An antibody Fv against UPF0235 protein FJW79_00780

An arginine in a short loop marks this site on UPF0235 protein FJW79_00780, from Actinomycetota, with neighbouring strands and a proline-bearing loop completing the surface. All structures and outcomes here are computed, and none comes from an assay.

Target: MAGMALPPEVVAPHPDGVVVTVWVVPGASRDEVVGRHGGALRVRVTAPADGGRANRAAAALVARALGGEGGTVISGRASRRKRVVVAGVSAAAAAMRLQSVIGDG

Starting Fv: VH: QVQLQESGPGLVKPSETLSLTCTVSGGSISIRLVYWTWIRQSPGKGLEWIGHISHSGITYYNPSLKSRLTISIDTSKTQFSLKLSSVTAADTAIYYCVRTDLSEVVQIWGQGTMVTVSS VL: DIQMTQSPSSLSASVGDRVTITCQASQDISDDVNWYQQKPGKAPKLLIYDATSLQTGVPSRFSGSGSGTDFTFTISSLQPEDIATYFCQHDADGLSAFGGGTKVEIK

Predicted starting complex, target first:
């Protein structure tokens, strides 16, 4: 079982860093990266799904998991499936970090 | 308040290069999570996305135009530009420059400039 | 290389009618769809983003729905000021394309 790169739809290069496809579960008991949900990274956040709080929490969680400088939701703001741009990390480094995080799971 | 103004020749001869500049005033062009975008509108094709450029110079082009298209950014002049080579009558359109904010979902449009390709 | 197929190309309806416009993407684009209104002589105006979200200041009679490949734009009760051409647009994968547009007229 050789290490696998994440599918391109999960992590891809972006002009401002990387873009990560996430599946966000709001109102959870804790913030955590849970694993995969199809072509997305599954995350749980304690923040509720109103006023953009879940979006900000999910973006921050993903940025921390990748060792990035910050995160911003750029699509899917009203849906569970979102795209998040994370600054300060390469696509290769992000994929390696996520593989390690998901692998601990 | 950020404003965008298109400039360039209104008439271009067939086979020549269409060249337009968008001047950005009232704010910085070196801003993250913004695409500096060209869109055109013609009677035959309606609205057509041409392409966009980030502040770091990374470009994404409409595949149907890519072979003839260059979009550039000049942060010192607070401008971005469009060059479309080998033009034909099909390139006759109103050309818009647009600031597309990916974070706050705000768009700022130029007023548009008419370019006619004719002998 | 994602195409947006918009229909109908034109329609005529009475004030108060429900108007429905559709767009179909050539592949799954999740909710990466925007809807625009364009009045004659003006630049397009963004009404709806992320398929379903109303832009600030847009009246609630405008709505969007759909996900994946099939998207719908609705005016629940057509008003005289809604005479315009409407466009869908995808902004998936760093690229974009517009639908062909729908000209809406009052009968």
């Amino acid at each position: 079982m050789a290490g696998m790169a994440l599918p391109p739809e999960v992590v891809a290069p972006h002009p401002d860093g990387v873009v990560v496809t996430v599946w966000v579960v709001p109102g959870a008991s804790r913030d955590e990266v849970v694993g995969r949900h199809g072509g997305a990274l599954r995350v749980r956040v304690t923040a509720p799904a109103d006023g953009g709080r879940a979006n900000r929490a999910a973006a921050a969680l993903v940025a921390r998991a990748l060792g990035g400088e910050g995160g911003t939701v750029i699509s899917g703001r009203a849906s569970r499936r979102k795209r998040v741009v994370v600054a300060g990390v390469s696509a290769a480094a992000a994929a390696m970090r996520l593989q390690s995080v998901i692998g601990d799971g | 308040q950020v404003q965008l103004q298109e400039s360039g020749p209104g008439l271009v001869k067939p086979s020549e290069t269409l060249s337009l500049t968008c001047t950005v005033s009232g704010g910085s062009i070196s801003i993250r999570l913004v695409y500096w975008t060209w869109i055109r509108q013609s009677p035959g094709k309606g609205l057509e996305w041409i392409g966009h450029i980030s502040h770091s110079g990374i470009t994404y082009y409409n595949p149907s135009l890519k072979s003839r298209l260059t979009i550039s950014i000049d942060t010192s002049k607070t401008q971005f530009s469009l060059k479309l080579s080998s033009v034909t009558a099909a390139d006759t359109a109103i050309y818009y420059c647009v600031r597309t904010d990916l974070s706050e979902v705000v768009q700022i449009w130029g007023q548009g400039t008419m370019v006619t390709v004719s002998s | 290389d994602i195409q947006m197929t918009q229909s109908p190309s034109s329609l005529s309806a009475s004030v108060g009618d429900r108007v429905t416009i559709t767009c179909q993407a050539s592949q799954d684009i999740s909710d990466d769809v925007n809807w625009y209104q364009q009045k004659p002589g003006k630049a397009p105006k963004l009404l709806i983003y992320d398929a379903t979200s109303l832009q600030t200041g847009v009246p609630s009679r405008f709505s969007g729905s759909g996900s994946g490949t099939d998207f719908t734009f609705t005016i629940s009760s057509l008003q005289p000021e809604d005479i315009a051409t409407y466009f869908c647009q995808h902004d998936a994968d760093g690229l974009s394309a517009f639908g062909g547009g729908t000209k809406v007229e009052i009968k």

Numbering is sequential along each chain. HC and LC mark the antibody's heavy and light chains, and unmarked residues are the target's. Each mutant is made from, and compared with, the incumbent, the best design so far.

What does HC R32K with LC S30Y do, when HC Arg32 rests against Asp16 and LC Ser30 hydrogen-bonds to Arg81? Predicted affinity rises, and both mutations are kept. The lysine still meets Asp16 and the tyrosine lies against Arg81, perhaps offering more surface, although LC Asp32 loses a hydrogen bond to Ser75.

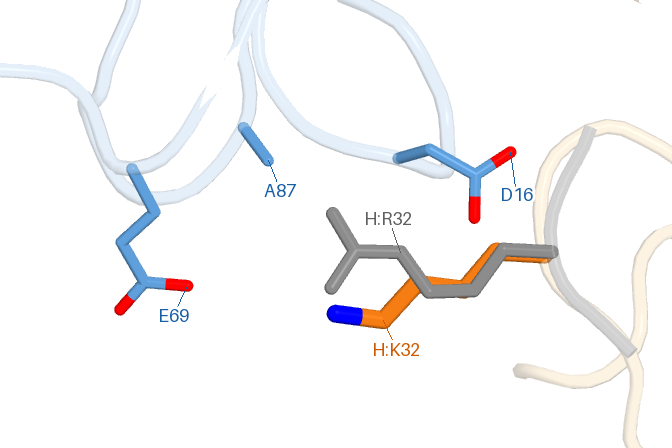
HC R32K near Asp16, with the old side chain gray, the new one orange and target residues blue. The close-ups each come from a single predicted structure, whose polar contacts are dashed; the text counts only contacts that most of the models share.

How does HC L102A with LC D32S fare? HC Leu102, in CDR-H3, contacts Ile74 and bonds to Arg77 through its backbone, while LC Asp32 salt-bridges Arg83. Computed binding goes down sharply, and the incumbent stays. No reliable complex emerges, plausibly because hydrophobic bulk and a charge pair vanish together.

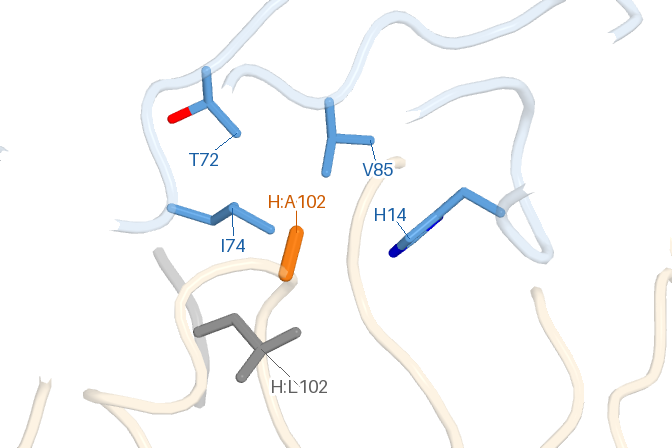
HC L102A beside Thr72, Ile74 and Val85.

What follows from LC D31W/Y49R, where LC Asp31 hydrogen-bonds to Ser79 and framework LC Tyr49 grazes Arg77? Predicted affinity falls steeply, so neither is kept. The tryptophan leans on Ser79 and Arg81 without the old bond. The new arginine probably repels nearby Arg77, whose backbone bond to LC Asp50 disappears.

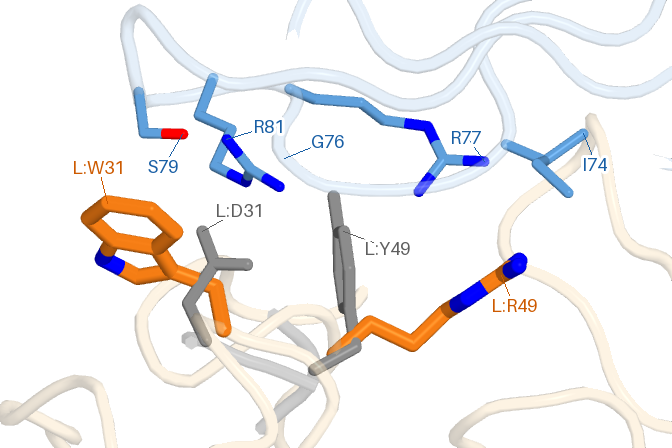
LC D31W/Y49R near Arg77, Ser79 and Arg81.

Consider HC L33H/Y60F with LC D32G. HC Leu33 nestles against Asp16, Thr72 and Val85, its backbone bonding to Asp16; HC Tyr60 touches Pro15, and LC Asp32 pairs with Arg83. What happens? The mutant is set aside, with computed binding far down and its placement uncertain. A polar ring near Val85 or the missing salt bridge could be responsible.

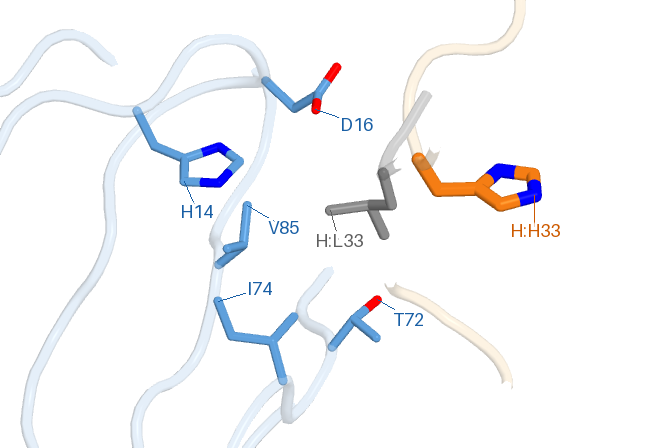
HC L33H, overlaid on the incumbent's pose, near Asp16, Thr72 and Val85.

In CDR-H2, HC Ser54 contacts Pro15, HC His55 hydrogen-bonds to Asp16 and HC Ser56 brushes Pro15. What does HC S54R/H55F/S56Y bring? A large fall in predicted affinity rules it out. The complex cannot be placed reliably; larger side chains may crowd Pro15, and phenylalanine cannot donate the histidine's bond.

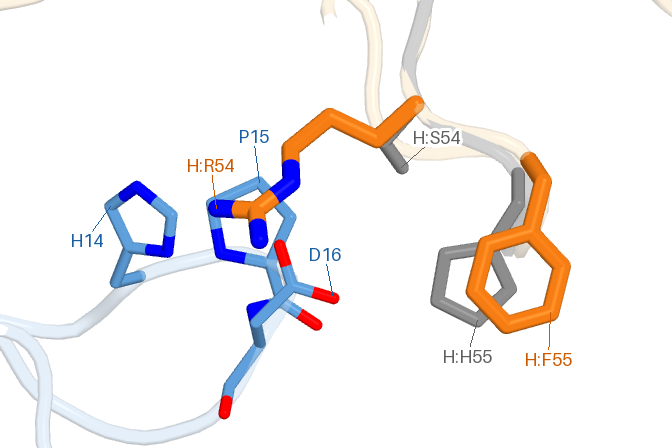
HC S54R/H55F, overlaid on the incumbent's pose, beside Pro15 and Asp16.

HC Ser103 skims Thr72 and Arg77, and LC Gly94 in CDR-L3 has no lasting contact. What comes of HC S103A with LC G94Y? Computed binding goes up, making this the incumbent. The alanine touches only lightly, but the tyrosine lies on Pro13 and hydrogen-bonds to its backbone. Aromatic rings pair well with proline, so this seems the likelier source of the gain.

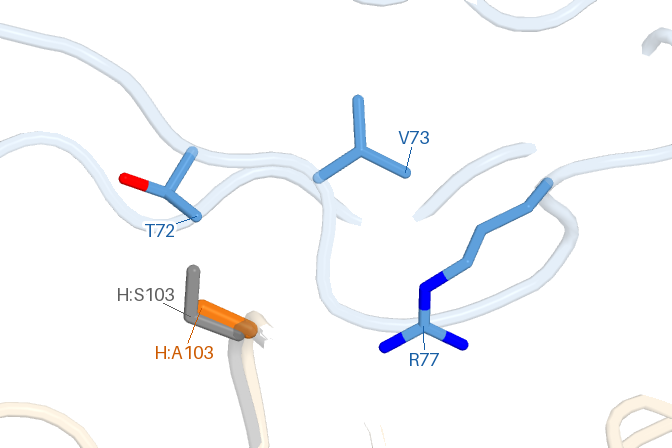
HC S103A near Thr72, Val73 and Arg77.

What about LC Y49S/Y94I, replacing the tyrosine that grazes Arg77 and the one on Pro13? Predicted affinity falls, and both tyrosines stay. Neither replacement holds a contact, and LC Asp50 loses its bond to the Arg77 backbone. Isoleucine probably lacks the reach for Pro13 and has no hydroxyl.

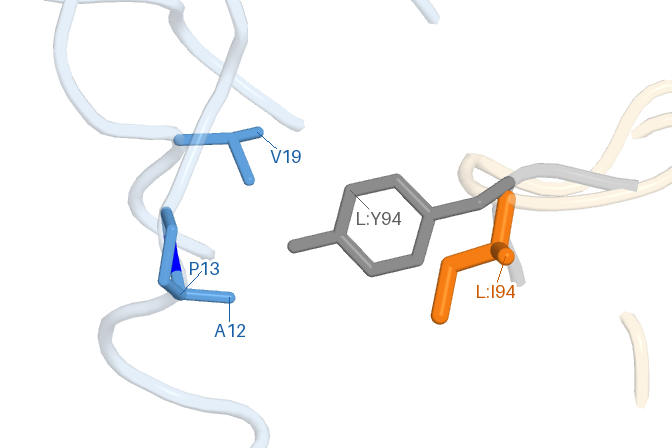
LC Y94I near Ala12, Pro13 and Val19.

HC Ser30 has no stable contact, and HC Ser56 only brushes Pro15. How does HC S30N/S56T compare? Computed binding is about level, leaving the incumbent in place. The asparagine finds no partner and the threonine still brushes Pro15, as might be expected at the rim.

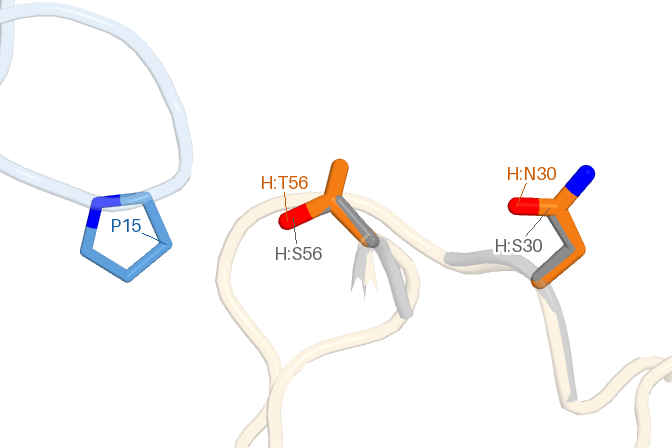
HC S30N/S56T, with Pro15 drawn.

What results from HC S56A/A103G, trimming light contacts with Pro15 and with Thr72, Val73 and Arg77, respectively? Predicted affinity hardly moves, and neither is adopted. The alanine loses touch with Pro15, while the glycine backbone bonds to Arg77. Neither original side chain appears to contribute much.

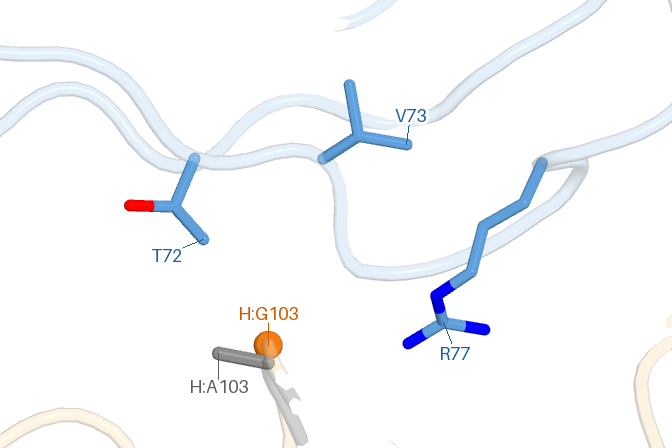
HC A103G near Thr72, Val73 and Arg77.

Take HC S56T with LC D50E/D93V. HC Ser56 brushes Pro15, and LC Asp93 has no regular partner. LC Asp50 touches Ser75, salt-bridges Arg77 and bonds to the Gly76 and Arg77 backbone. Which way does it go? Predicted affinity rises, and all three are carried forward. The longer glutamate keeps those interactions and also lies along Arg77, the valine settles against Val19 and Arg83, and HC Ala103 gains a backbone bond to Arg77. The threonine still only brushes Pro15, so the LC pair probably matters more.

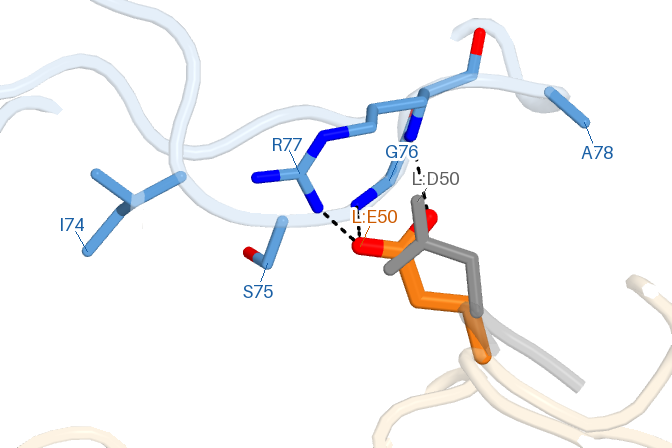
LC D50E beside Ser75, Gly76 and Arg77.

How does CDR-H1 respond to HC K32G/L33W, at the lysine on Asp16 and the leucine among Asp16, Thr72 and Val85? Computed binding goes far down, and the incumbent holds. No trustworthy arrangement is found. Tryptophan may overfill the leucine's niche, while glycine removes a positive charge beside Asp16.

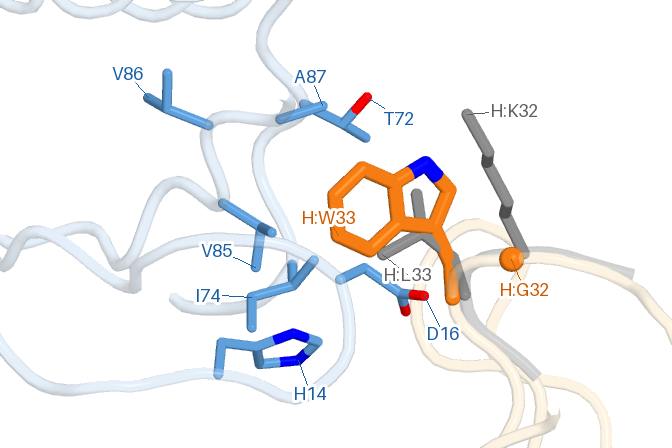
HC K32G/L33W near Asp16, Thr72 and Val85.

HC Tyr60 rests on Pro15 and HC Val105 on Arg77. What is the effect of HC Y60W/V105W? Both are dropped, as predicted affinity falls heavily. HC Trp60 still meets Pro15, but HC Trp105 only skims Ile74 and Arg77. A poorer fit there is possible, though the contacts hardly explain so large a loss.

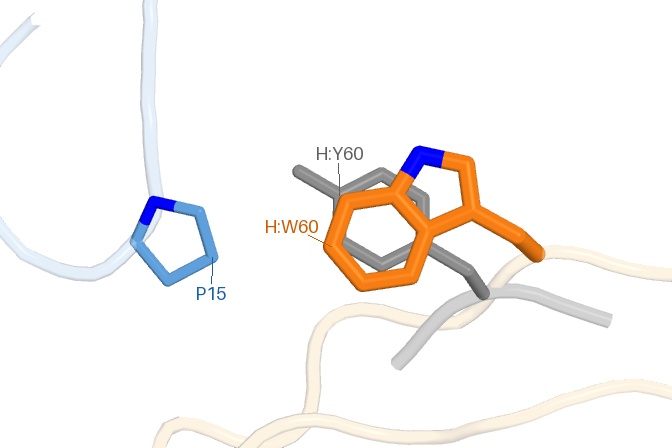
HC Y60W beside Pro15.

What does HC A103W with LC V93T do to the alanine whose backbone bonds to Arg77 and the valine against Val19 and Arg83? Computed binding goes down, and the mutant is discarded. The tryptophan reaches Thr72 but loses the backbone bond, and the polar threonine merely grazes Arg83. These losses apparently outweigh the added contacts, including LC Glu50 against Gly76.

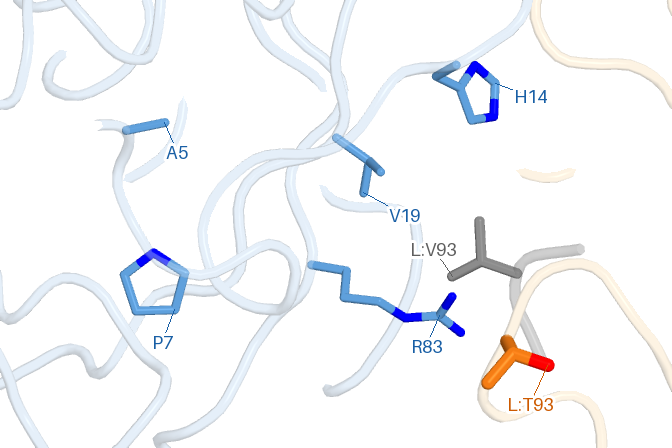
LC V93T near His14, Val19 and Arg83.

And HC K32E/L102W, at the lysine on Asp16 and the leucine on Ile74? Predicted affinity falls a long way, so the incumbent remains. The tryptophan keeps the leucine's contacts, but the glutamate puts like charge beside Asp16. Despite new packing on His14 and Ile74, LC Val93 leaves Arg83 and LC Tyr94 loses its Pro13 bond, suggesting a shifted fit as well as repulsion.

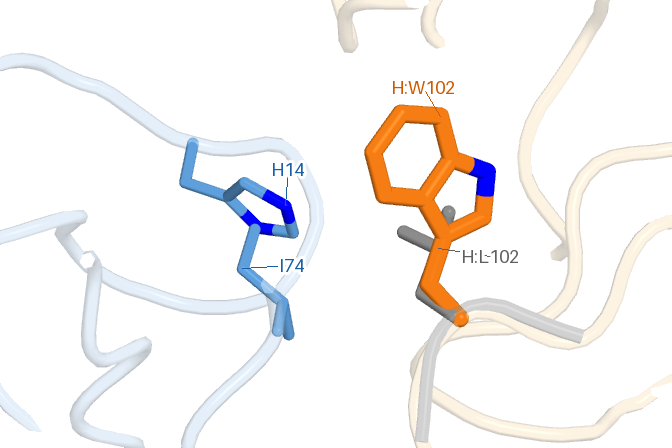
HC L102W beside His14 and Ile74.

LC Asp32 salt-bridges Arg83, and LC Ser53 just reaches Ala78. How does LC D32H/S53A turn out? Computed binding goes down markedly, and neither is retained. The histidine touches Arg83 without pairing charges, the alanine makes no lasting contact, and LC Val93 loses Arg83. The broken salt bridge is the likeliest cause.

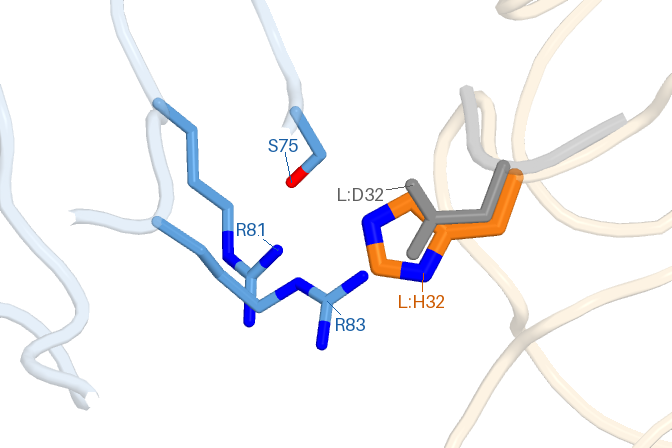
LC D32H near Ser75, Arg81 and Arg83.

What of HC A103G with LC D32K, changing the backbone partner of Arg77 and the acidic partner of Arg83? A steep fall in predicted affinity leaves the incumbent standing. The glycine keeps its bond, but the lysine sets positive charge against Arg83, and the HC Tyr60–Pro15 and LC Val93–Arg83 contacts vanish. Since this glycine was tolerated earlier, the charge reversal is probably to blame.

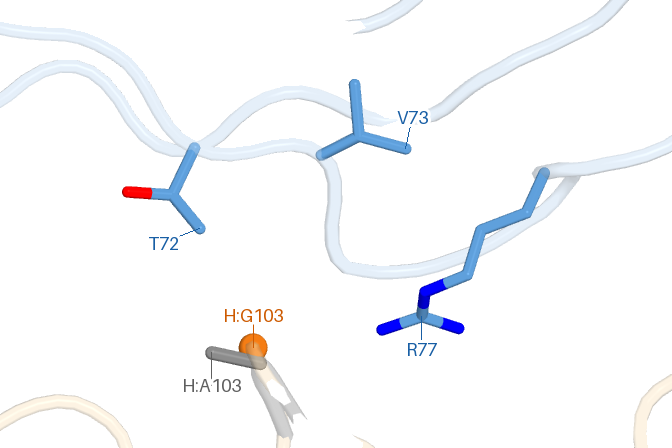
HC A103G beside Thr72, Val73 and Arg77.

The best design overall carries HC R32K/S56T/S103A and LC S30Y/D50E/D93V/G94Y. Its interface is confidently modelled, and its predicted affinity is far above that of the start.

Final Fv: VH: QVQLQESGPGLVKPSETLSLTCTVSGGSISIKLVYWTWIRQSPGKGLEWIGHISHTGITYYNPSLKSRLTISIDTSKTQFSLKLSSVTAADTAIYYCVRTDLAEVVQIWGQGTMVTVSS VL: DIQMTQSPSSLSASVGDRVTITCQASQDIYDDVNWYQQKPGKAPKLLIYEATSLQTGVPSRFSGSGSGTDFTFTISSLQPEDIATYFCQHDAVYLSAFGGGTKVEIK

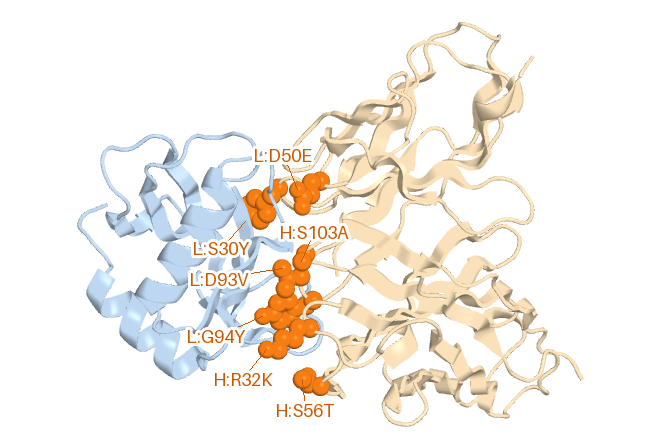
The final complex, with the target pale blue, the antibody pale orange and side chains that differ from the start as orange spheres.

What does this target want? Mutations came in groups, so single-position preferences are inferences. The predictions favor acids facing its arginines: LC Asp32 for Arg83, replaced only in mutants that fare far worse, and LC Glu50 for Arg77 and its loop backbone. They favor leucines at HC 33 and 102 for Thr72, Val85 and Ile74, and valines at HC 105 for Arg77 and LC 93 for Val19.

Tyrosines suit LC 30, LC 94 and HC 60, against Arg81, Pro13 and Pro15. Around His14 and Asp16, the favored design keeps hydrogen bonds from HC Tyr35 and HC His55, with lysine at HC 32. HC 103 appears best kept small, while HC 30 and 56 tolerate modest changes. The predictions argue against positive charge near Arg77 or Arg83, negative charge beside Asp16, and tryptophan in place of the aliphatic contacts.